Researcher: Which surface does the nanobody cover? The target is a DUF4240 domain-containing protein from Sebaldella, possibly a single domain of it.

Target sequence: MKRQSWTEFRKNIEKVIKEFGLSDKLKSVNITQIENIDRKFMQSFVEGGKQSAKFYGWIWEYLKDEISWGKHSPDYKKTSEIIRYTAGSTDEDLYIIFTQTYREKEKFWYYEGRTDAMITVIEETPGIDEFYIFDKKFTWLLGQNHHDVIFATGNEKTERLKKGFEIYG

Starting nanobody: QVKLEESGGGLVQAGRSLRLSCAASEHISNIQIMGWFRQAPGKERESVAVILIAIDFTSYADSVKGRFTISRDNAKKTLYLQMNSLKPEDTAVYYCAARRTTGSGGRSWGQGTQVTVSS

The two are predicted to dock like this:
């Protein structure tokens, strides 16, 4: 397994985790697990399914199964409320992929932890323009692309996203 | 499976315009994602323009942004790509693609239509 060197983007994520006291709620995934988690993510949520497959665009263009989509005017507080509502009340540990698509194309930074900590990092970290939140059994996915479109698939999350937009959108 | 048929390609002089059409076998309400892709000789296929049907959201490749416009006519079950200010580097086979809202079977592709832009 090749360890990725930290970029400024990755360092900014870690700075926010420390500054907001989130170290016991959100941490980077163990490097020995990244390849397996990435493979399962791609197989579970992405048409074509393989980590090494070349995509002719963006991952969110190739999400499989039924997808709910939503977009509102740029407003991070609305985004946070919609994400929180859609993910649900969670003591559950989840995975998140953070990306900075404009500077680090195809670099995915895998973290695990709680939704409230993920939201804080999304709100406070410069450069996060795309992210994917998913459960550790790979049954549902919730994310936002770099055009501020929020999307969800799997389990009840498609209906929850629609309802979240009705309430907060 | 959604069946897709592209038309409107041809030879065109640089700086001119073309409009591509893609006729679908199903009503657009059954489709969640449609788009245009292209493949130039010796190059990999690339996304040109995508529309998320439910929210009427469009996204474009940087190389065509401001010049190309994706649109649709639900009554005619047709997707369009308006290509303005064409350049020789836009020369490629253009493909329409679509994926249903429900059901199995991933993305459906058309057979493609050739666009050749002469200088």
């Amino acid at each position: 397994m090749k360890r990725q060197s930290w970029t400024e983007f990755r360092k900014n994520i870690e700075k926010v985790i420390k500054e907001f006291g989130l170290s016991d709620k959100l941490k980077s995934v163990n490097i020995t697990q990244i390849e397996n988690i990435d493979r399962k993510f791609m197989q579970s949520f992405v048409e074509g399914g393989k980590q090494s497959a070349k995509f002719y665009g963006w991952i969110w263009e190739y999400l499989k199964d039924e997808i709910s989509w939503g977009k509102h005017s740029p407003d991070y507080k609305k985004t946070s409320e919609i994400i929180r509502y859609t993910a649900g009340s969670t003591d559950e540990d989840l995975y998140i992929i953070f990306t900075q698509t404009y500077r680090e194309k195809e670099k995915f930074w895998y973290y695990e932890g709680r939704t409230d900590a993920m939201i804080t990092v999304i709100e406070e970290t410069p450069g996060i323009d795309e992210f994917y939140i998913f459960d550790k059994k790979f049954t549902w996915l919730l994310g936002q692309n770099h055009h501020d479109v929020i999307f969800a698939t799997g389990n009840e999350k498609t209906e929850r996203l629609k309802k979240g937009f009705e309430i907060y959108g | 499976q959604v069946k897709l048929e592209e038309s409107g390609g041809g030879l065109v002089q640089a700086g001119r315009s073309l409009r591509l059409s893609c006729a679908a076998s199903e009503h657009i309400s059954n489709i969640q994602i449609m788009g245009w892709f292209r493949q130039a000789p010796g190059k990999e296929r690339e996304s040109v323009a995508v529309i998320l049907i439910a929210i009427d959201f469009t996204s474009y490749a940087d190389s065509v942004k401001g010049r190309f416009t994706i649109s649709r006519d639900n009554a005619k079950k047709t997707l369009y790509l308006q290509m303005n200010s064409l350049k020789p580097e836009d020369t490629a086979v253009y493909y329409c693609a679509a994926r249903r809202t429900t059901g199995s079977g991933g993305r459906s592709w058309g057979q493609g239509t050739q666009v050749t832009v002469s200088s």

Modeller: It covers much of the target's stretch from Tyr56 to Lys71, mostly loop with some helix and strand, plus Glu47, His147 and Val149. Numbering is sequential along each chain, with no antibody scheme. Every structure and binding effect here is predicted by computer rather than measured.

Researcher: If p.Leu52Thr in CDR2 were the only difference from the starting design, would binding remain the same?

Modeller: No, it is predicted to fall sharply. Leu52 rests against the target's Trp69, and with threonine no reliable pose emerges. The shorter, more polar side chain presumably covers the indole ring poorly.

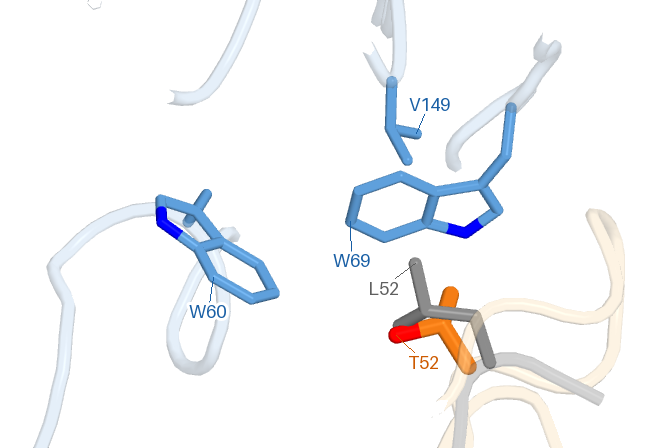
Overlay of p.Leu52Thr on the earlier pose, with the old side chain gray, the new one orange, and target Trp60, Trp69 and Val149 blue. The close-ups each come from a single predicted structure, whose polar contacts are dashed; the text goes by what most predictions agree on, which may be fewer bonds.

Researcher: Does the p.Phe57Ser mutant, also in CDR2, bind more tightly than the incumbent, our best design so far?

Modeller: No, far less tightly in the prediction. Phe57 lies against the target's Lys71, His147 and Val149. Serine offers little of that nonpolar surface, and the mutant's placement is uncertain.

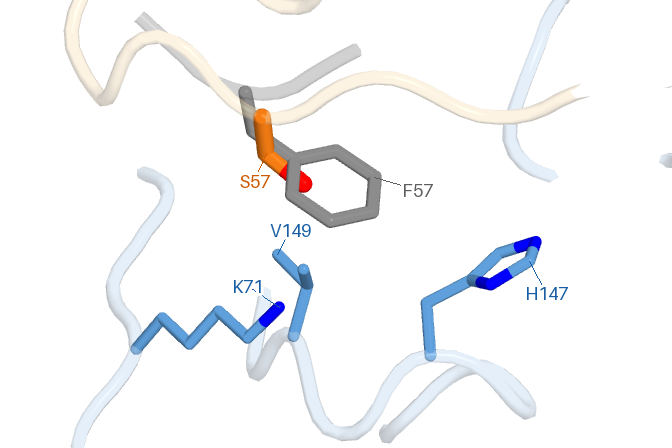
Close-up of p.Phe57Ser with target Lys71, His147 and Val149.

Researcher: Would you tell me whether p.Arg107Tyr in CDR3 tightens or loosens binding?

Modeller: It is predicted to tighten it greatly, and this mutant becomes the incumbent. Like arginine, tyrosine hydrogen-bonds to the backbone of the target's Glu61 and touches Tyr62, but the salt bridge to target Glu47 goes. A rigid aromatic ring may suit that neighbouring tyrosine better.

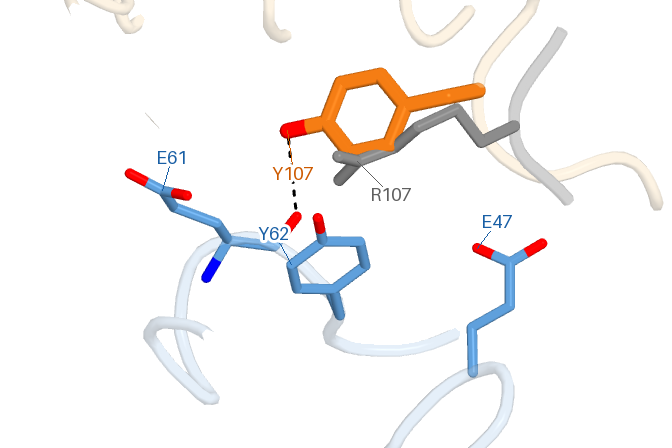
Close-up of p.Arg107Tyr with target Glu47, Glu61 and Tyr62.

Researcher: Is the p.Gln32Ile mutant, in CDR1, worse at binding than the incumbent?

Modeller: Yes, much worse, as modelled. Isoleucine keeps glutamine's contact with the target's Ile67 and adds Trp69, so packing doesn't explain it. The polar amide may matter, since in the starting design it hydrogen-bonds to the target's backbone at Asp65 and Ile67.

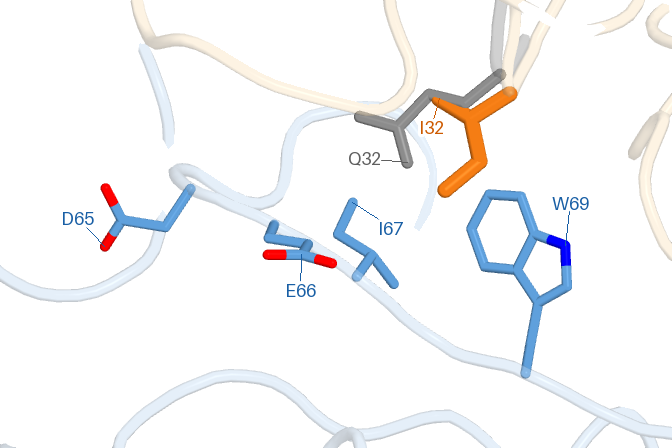
Close-up of p.Gln32Ile with target Asp65, Glu66, Ile67 and Trp69.

Researcher: Would p.Gln32Phe make binding weaker or stronger?

Modeller: Far weaker, the prediction says. Where glutamine sits against the target's Ile67, phenylalanine gives no dependable arrangement. Like isoleucine, it lacks the amide's hydrogen-bonding groups.

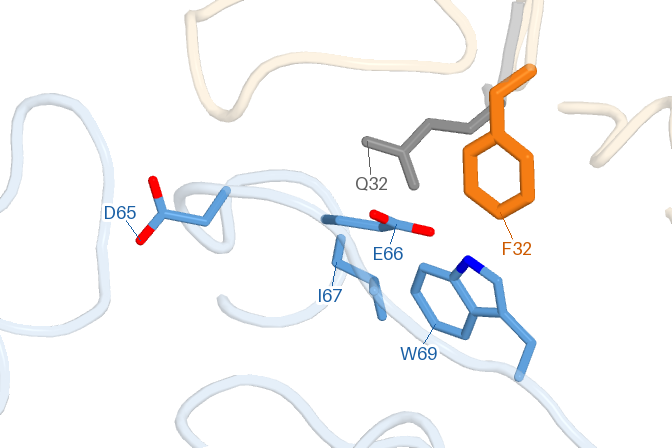
Overlay of p.Gln32Phe on the earlier pose, with target Asp65, Glu66, Ile67 and Trp69.

Researcher: With Tyr107 now in the binder, is p.Phe57Ser likely to strengthen binding?

Modeller: No, it is again expected to weaken it severely. The ring that meets the target's Lys71, His147 and Val149 is gone, and Tyr107 doesn't rescue the pose.

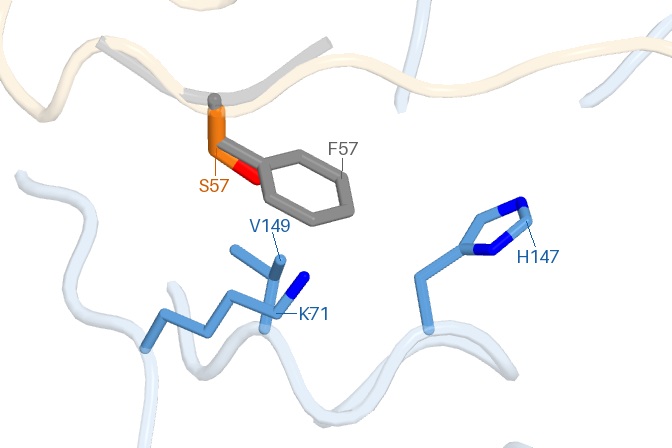
Close-up of p.Phe57Ser with target Lys71, His147 and Val149.

Researcher: If p.Phe57Gly were the only change, would binding hold steady?

Modeller: No, computed binding drops steeply, with no settled pose. Glycine leaves no side chain for those three target residues and may also loosen CDR2.

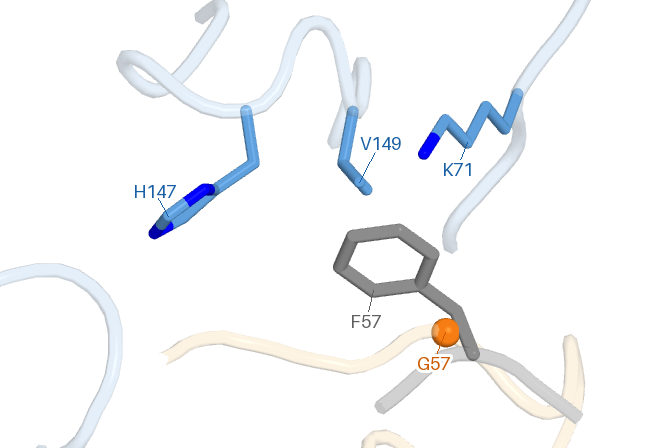
Close-up of p.Phe57Gly with target Lys71, His147 and Val149.

Researcher: Does the p.Phe57His mutant bind more tightly than the incumbent?

Modeller: No, it is predicted to bind much less tightly, and its position is unresolved. Histidine is aromatic, but smaller and more polar, perhaps a poor partner for the target's Val149.

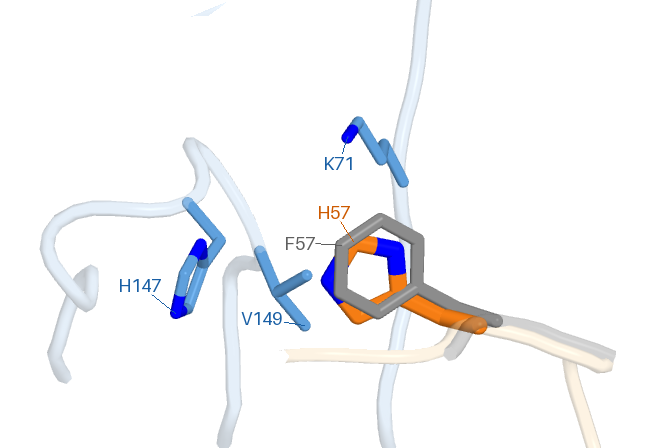
Close-up of p.Phe57His with target Lys71, His147 and Val149.

Researcher: Does p.Phe57Tyr give a tighter or a looser grip?

Modeller: A far looser one in the model, which finds no trustworthy pose. Only a hydroxyl is added, so the site seems to need both phenylalanine's size and its nonpolar character.

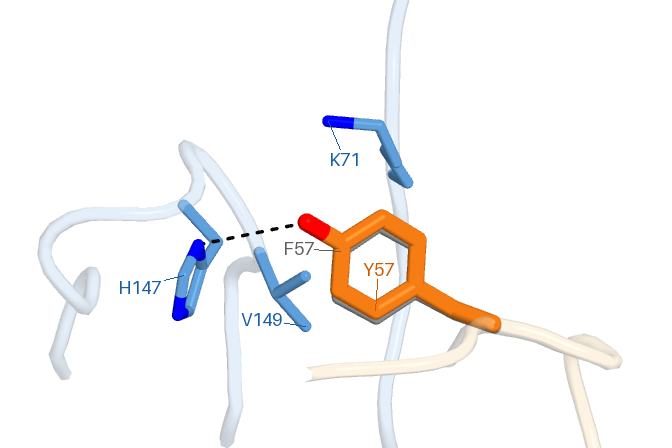
Close-up of p.Phe57Tyr with target Lys71, His147 and Val149.

Researcher: Is the p.Thr101Tyr mutant, in CDR3, a poorer binder than the incumbent?

Modeller: Yes, it is predicted to be poorer. Both side chains touch the target's Glu66, so the extra bulk brings no new partner, and the contacts leave the decline unexplained.

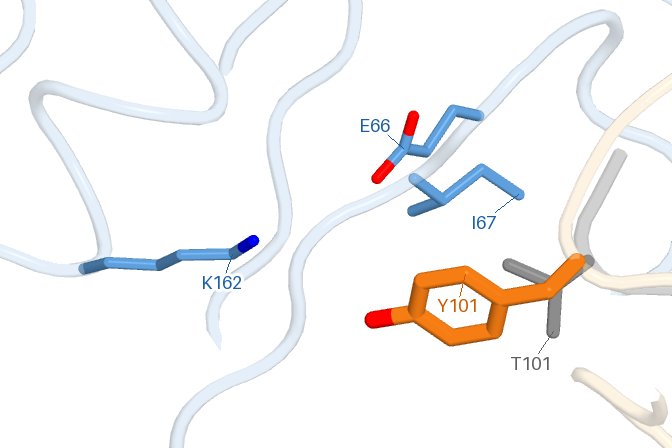
Close-up of p.Thr101Tyr with target Glu66, Ile67 and Lys162.

Researcher: Would the p.Thr101Gly mutant bind more weakly or more strongly?

Modeller: Much more weakly, by prediction, and it cannot be placed reliably. Glycine removes the side chain beside the target's Glu66. Compact, branched threonine may steady the loop better than either replacement.

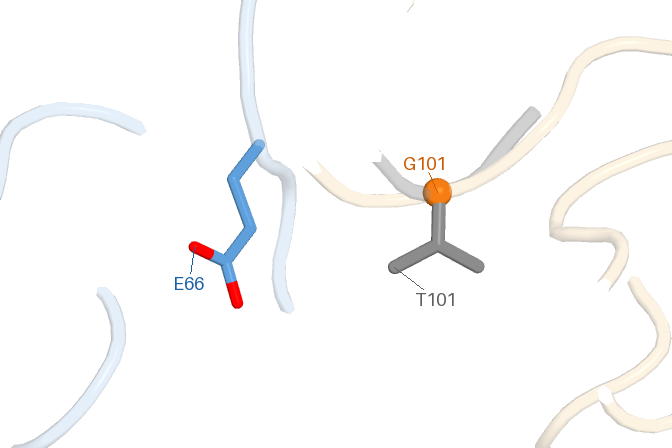
Close-up of p.Thr101Gly with target Glu66.

Researcher: Is p.Arg99Lys in CDR3 likely to strengthen binding?

Modeller: Yes, a gain is predicted, and this becomes the incumbent, retaining Tyr107. Lysine keeps arginine's hydrogen bond to the backbone of the target's Leu63 but drops the salt bridge to Glu47. The contacts don't account for the gain, though the smaller charged tip may fit more easily.

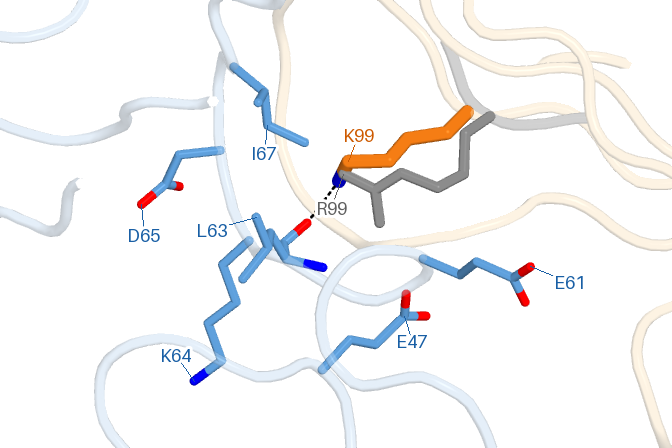
Close-up of p.Arg99Lys with target Glu47, Glu61, Leu63, Lys64, Asp65 and Ile67.

Researcher: Would binding stay the same with p.Leu52Asp as the only difference?

Modeller: No, it is computed to decrease greatly, leaving no credible pose. Replacing leucine against the target's Trp69 with a carboxylate would probably bury a charge that prefers water.

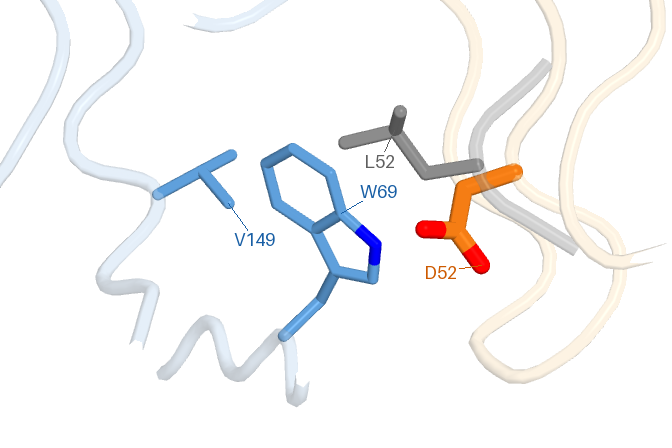
Overlay of p.Leu52Asp on the earlier pose, with target Trp69 and Val149.

Researcher: Does the p.Leu52Lys mutant hold the target more tightly?

Modeller: No, far less tightly in the model, again without a clear placement. Both charges and threonine fare badly, suggesting that the target's Trp69 wants a hydrophobic neighbour here.

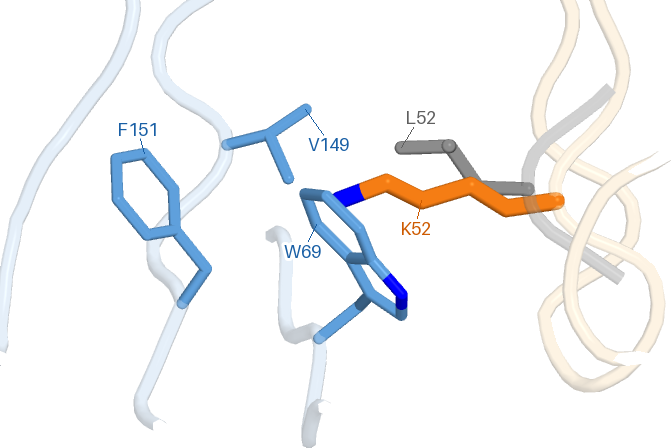
Overlay of p.Leu52Lys on the earlier pose, with target Trp69, Val149 and Phe151.

Researcher: Can you tell me whether the p.Tyr107Phe mutant binds more tightly or more loosely?

Modeller: Much more loosely, according to the prediction. The ring still meets the target's Tyr62, but two hydrogen bonds vanish: one to the backbone of target Glu61, and one from the binder's backbone to target Glu47. Tyrosine's hydroxyl apparently helps anchor this arrangement.

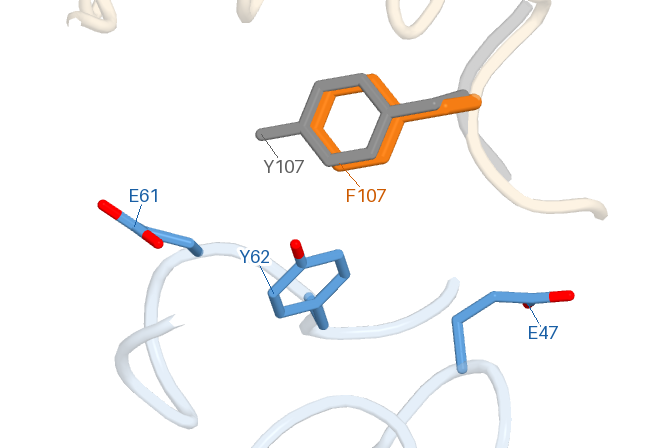
Close-up of p.Tyr107Phe with target Glu47, Glu61 and Tyr62.

Researcher: Is the p.Ile55Leu mutant, in CDR2, worse at binding than the incumbent?

Modeller: Yes, predicted binding is worse. Both isomers contact the target's Trp69, Gly70 and Val149, so the partners offer no explanation. Isoleucine's branching near the backbone may fit these strands more snugly.

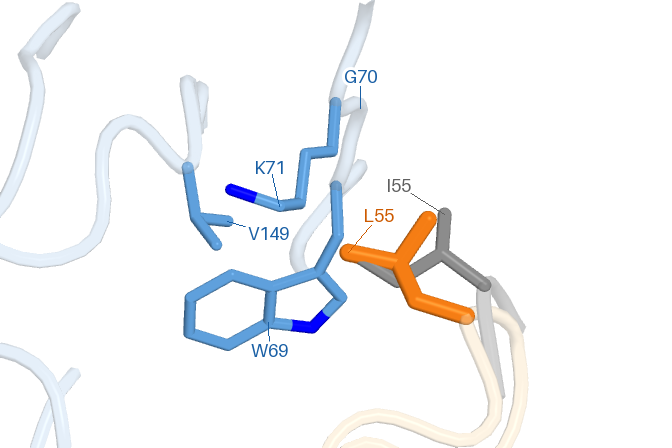
Close-up of p.Ile55Leu with target Trp69, Gly70, Lys71 and Val149.

Researcher: Would p.Ser59Tyr in CDR2 leave binding weaker or stronger?

Modeller: Stronger, as modelled, making this the incumbent, with Lys99 and Tyr107 kept. Serine hydrogen-bonds to the target's His147. Tyrosine instead lies against target Trp60, Glu61 and His147 and hydrogen-bonds to Glu61, a broader fit that plausibly explains the gain. Elsewhere, the binder's Leu52 reaches target Val149, and its Gln32 trades hydrogen bonds to the backbone of target Asp65 and Ile67 for one to Trp69.

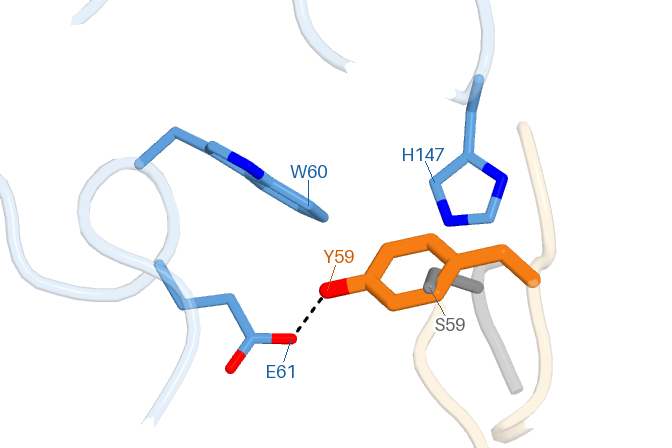
Close-up of p.Ser59Tyr with target Trp60, Glu61 and His147.

Researcher: Is p.Tyr107Thr likely to strengthen binding?

Modeller: No, a large loss is expected. Threonine hydrogen-bonds to the target's Glu47 through side chain and backbone, but gives up Tyr62 and the Glu61 backbone. The binder's Phe37 now touches target Glu61, its Trp109 touches Tyr62, and its Lys99 forms a salt bridge with Glu47, yet these don't compensate. A hydroxyl seems insufficient without tyrosine's ring and reach.

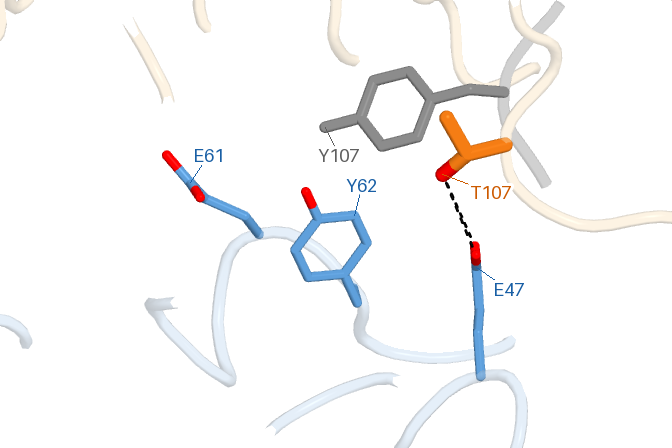
Close-up of p.Tyr107Thr with target Glu47, Glu61 and Tyr62.

Researcher: Which design comes out best overall?

Modeller: The p.Ser59Tyr/p.Arg99Lys/p.Arg107Tyr mutant, which has a confidently modelled interface and is predicted to bind far better than the starting nanobody.

Its sequence: QVKLEESGGGLVQAGRSLRLSCAASEHISNIQIMGWFRQAPGKERESVAVILIAIDFTYYADSVKGRFTISRDNAKKTLYLQMNSLKPEDTAVYYCAAKRTTGSGGYSWGQGTQVTVSS

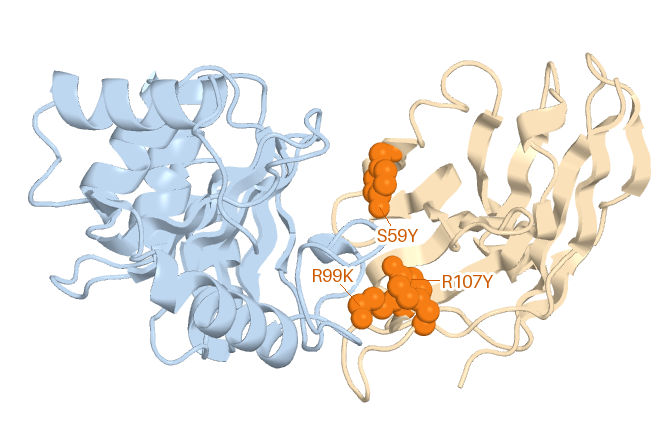
The whole final complex, with the target pale blue, the binder pale orange, and side chains that differ from the start as orange spheres.

Researcher: What does this target want from a binder?

Modeller: The predictions favor nonpolar CDR2 side chains over the target's Trp69 and Val149 region, specifically Leu52, Ile55 and Phe57. They favor tyrosine at binder positions 59 and 107, where each combines ring packing with a hydrogen bond to the target's Glu61. They also prefer polar Gln32, compact Thr101, and Lys99 reaching the backbone of target Leu63.

They argue against polar or charged residues at binder position 52, hydrophobic ones at 32, glycine or tyrosine at 101, and even close substitutes at 55, 57 or 107. A salt bridge to the target's Glu47 appears dispensable, since two of the retained mutations each give one up.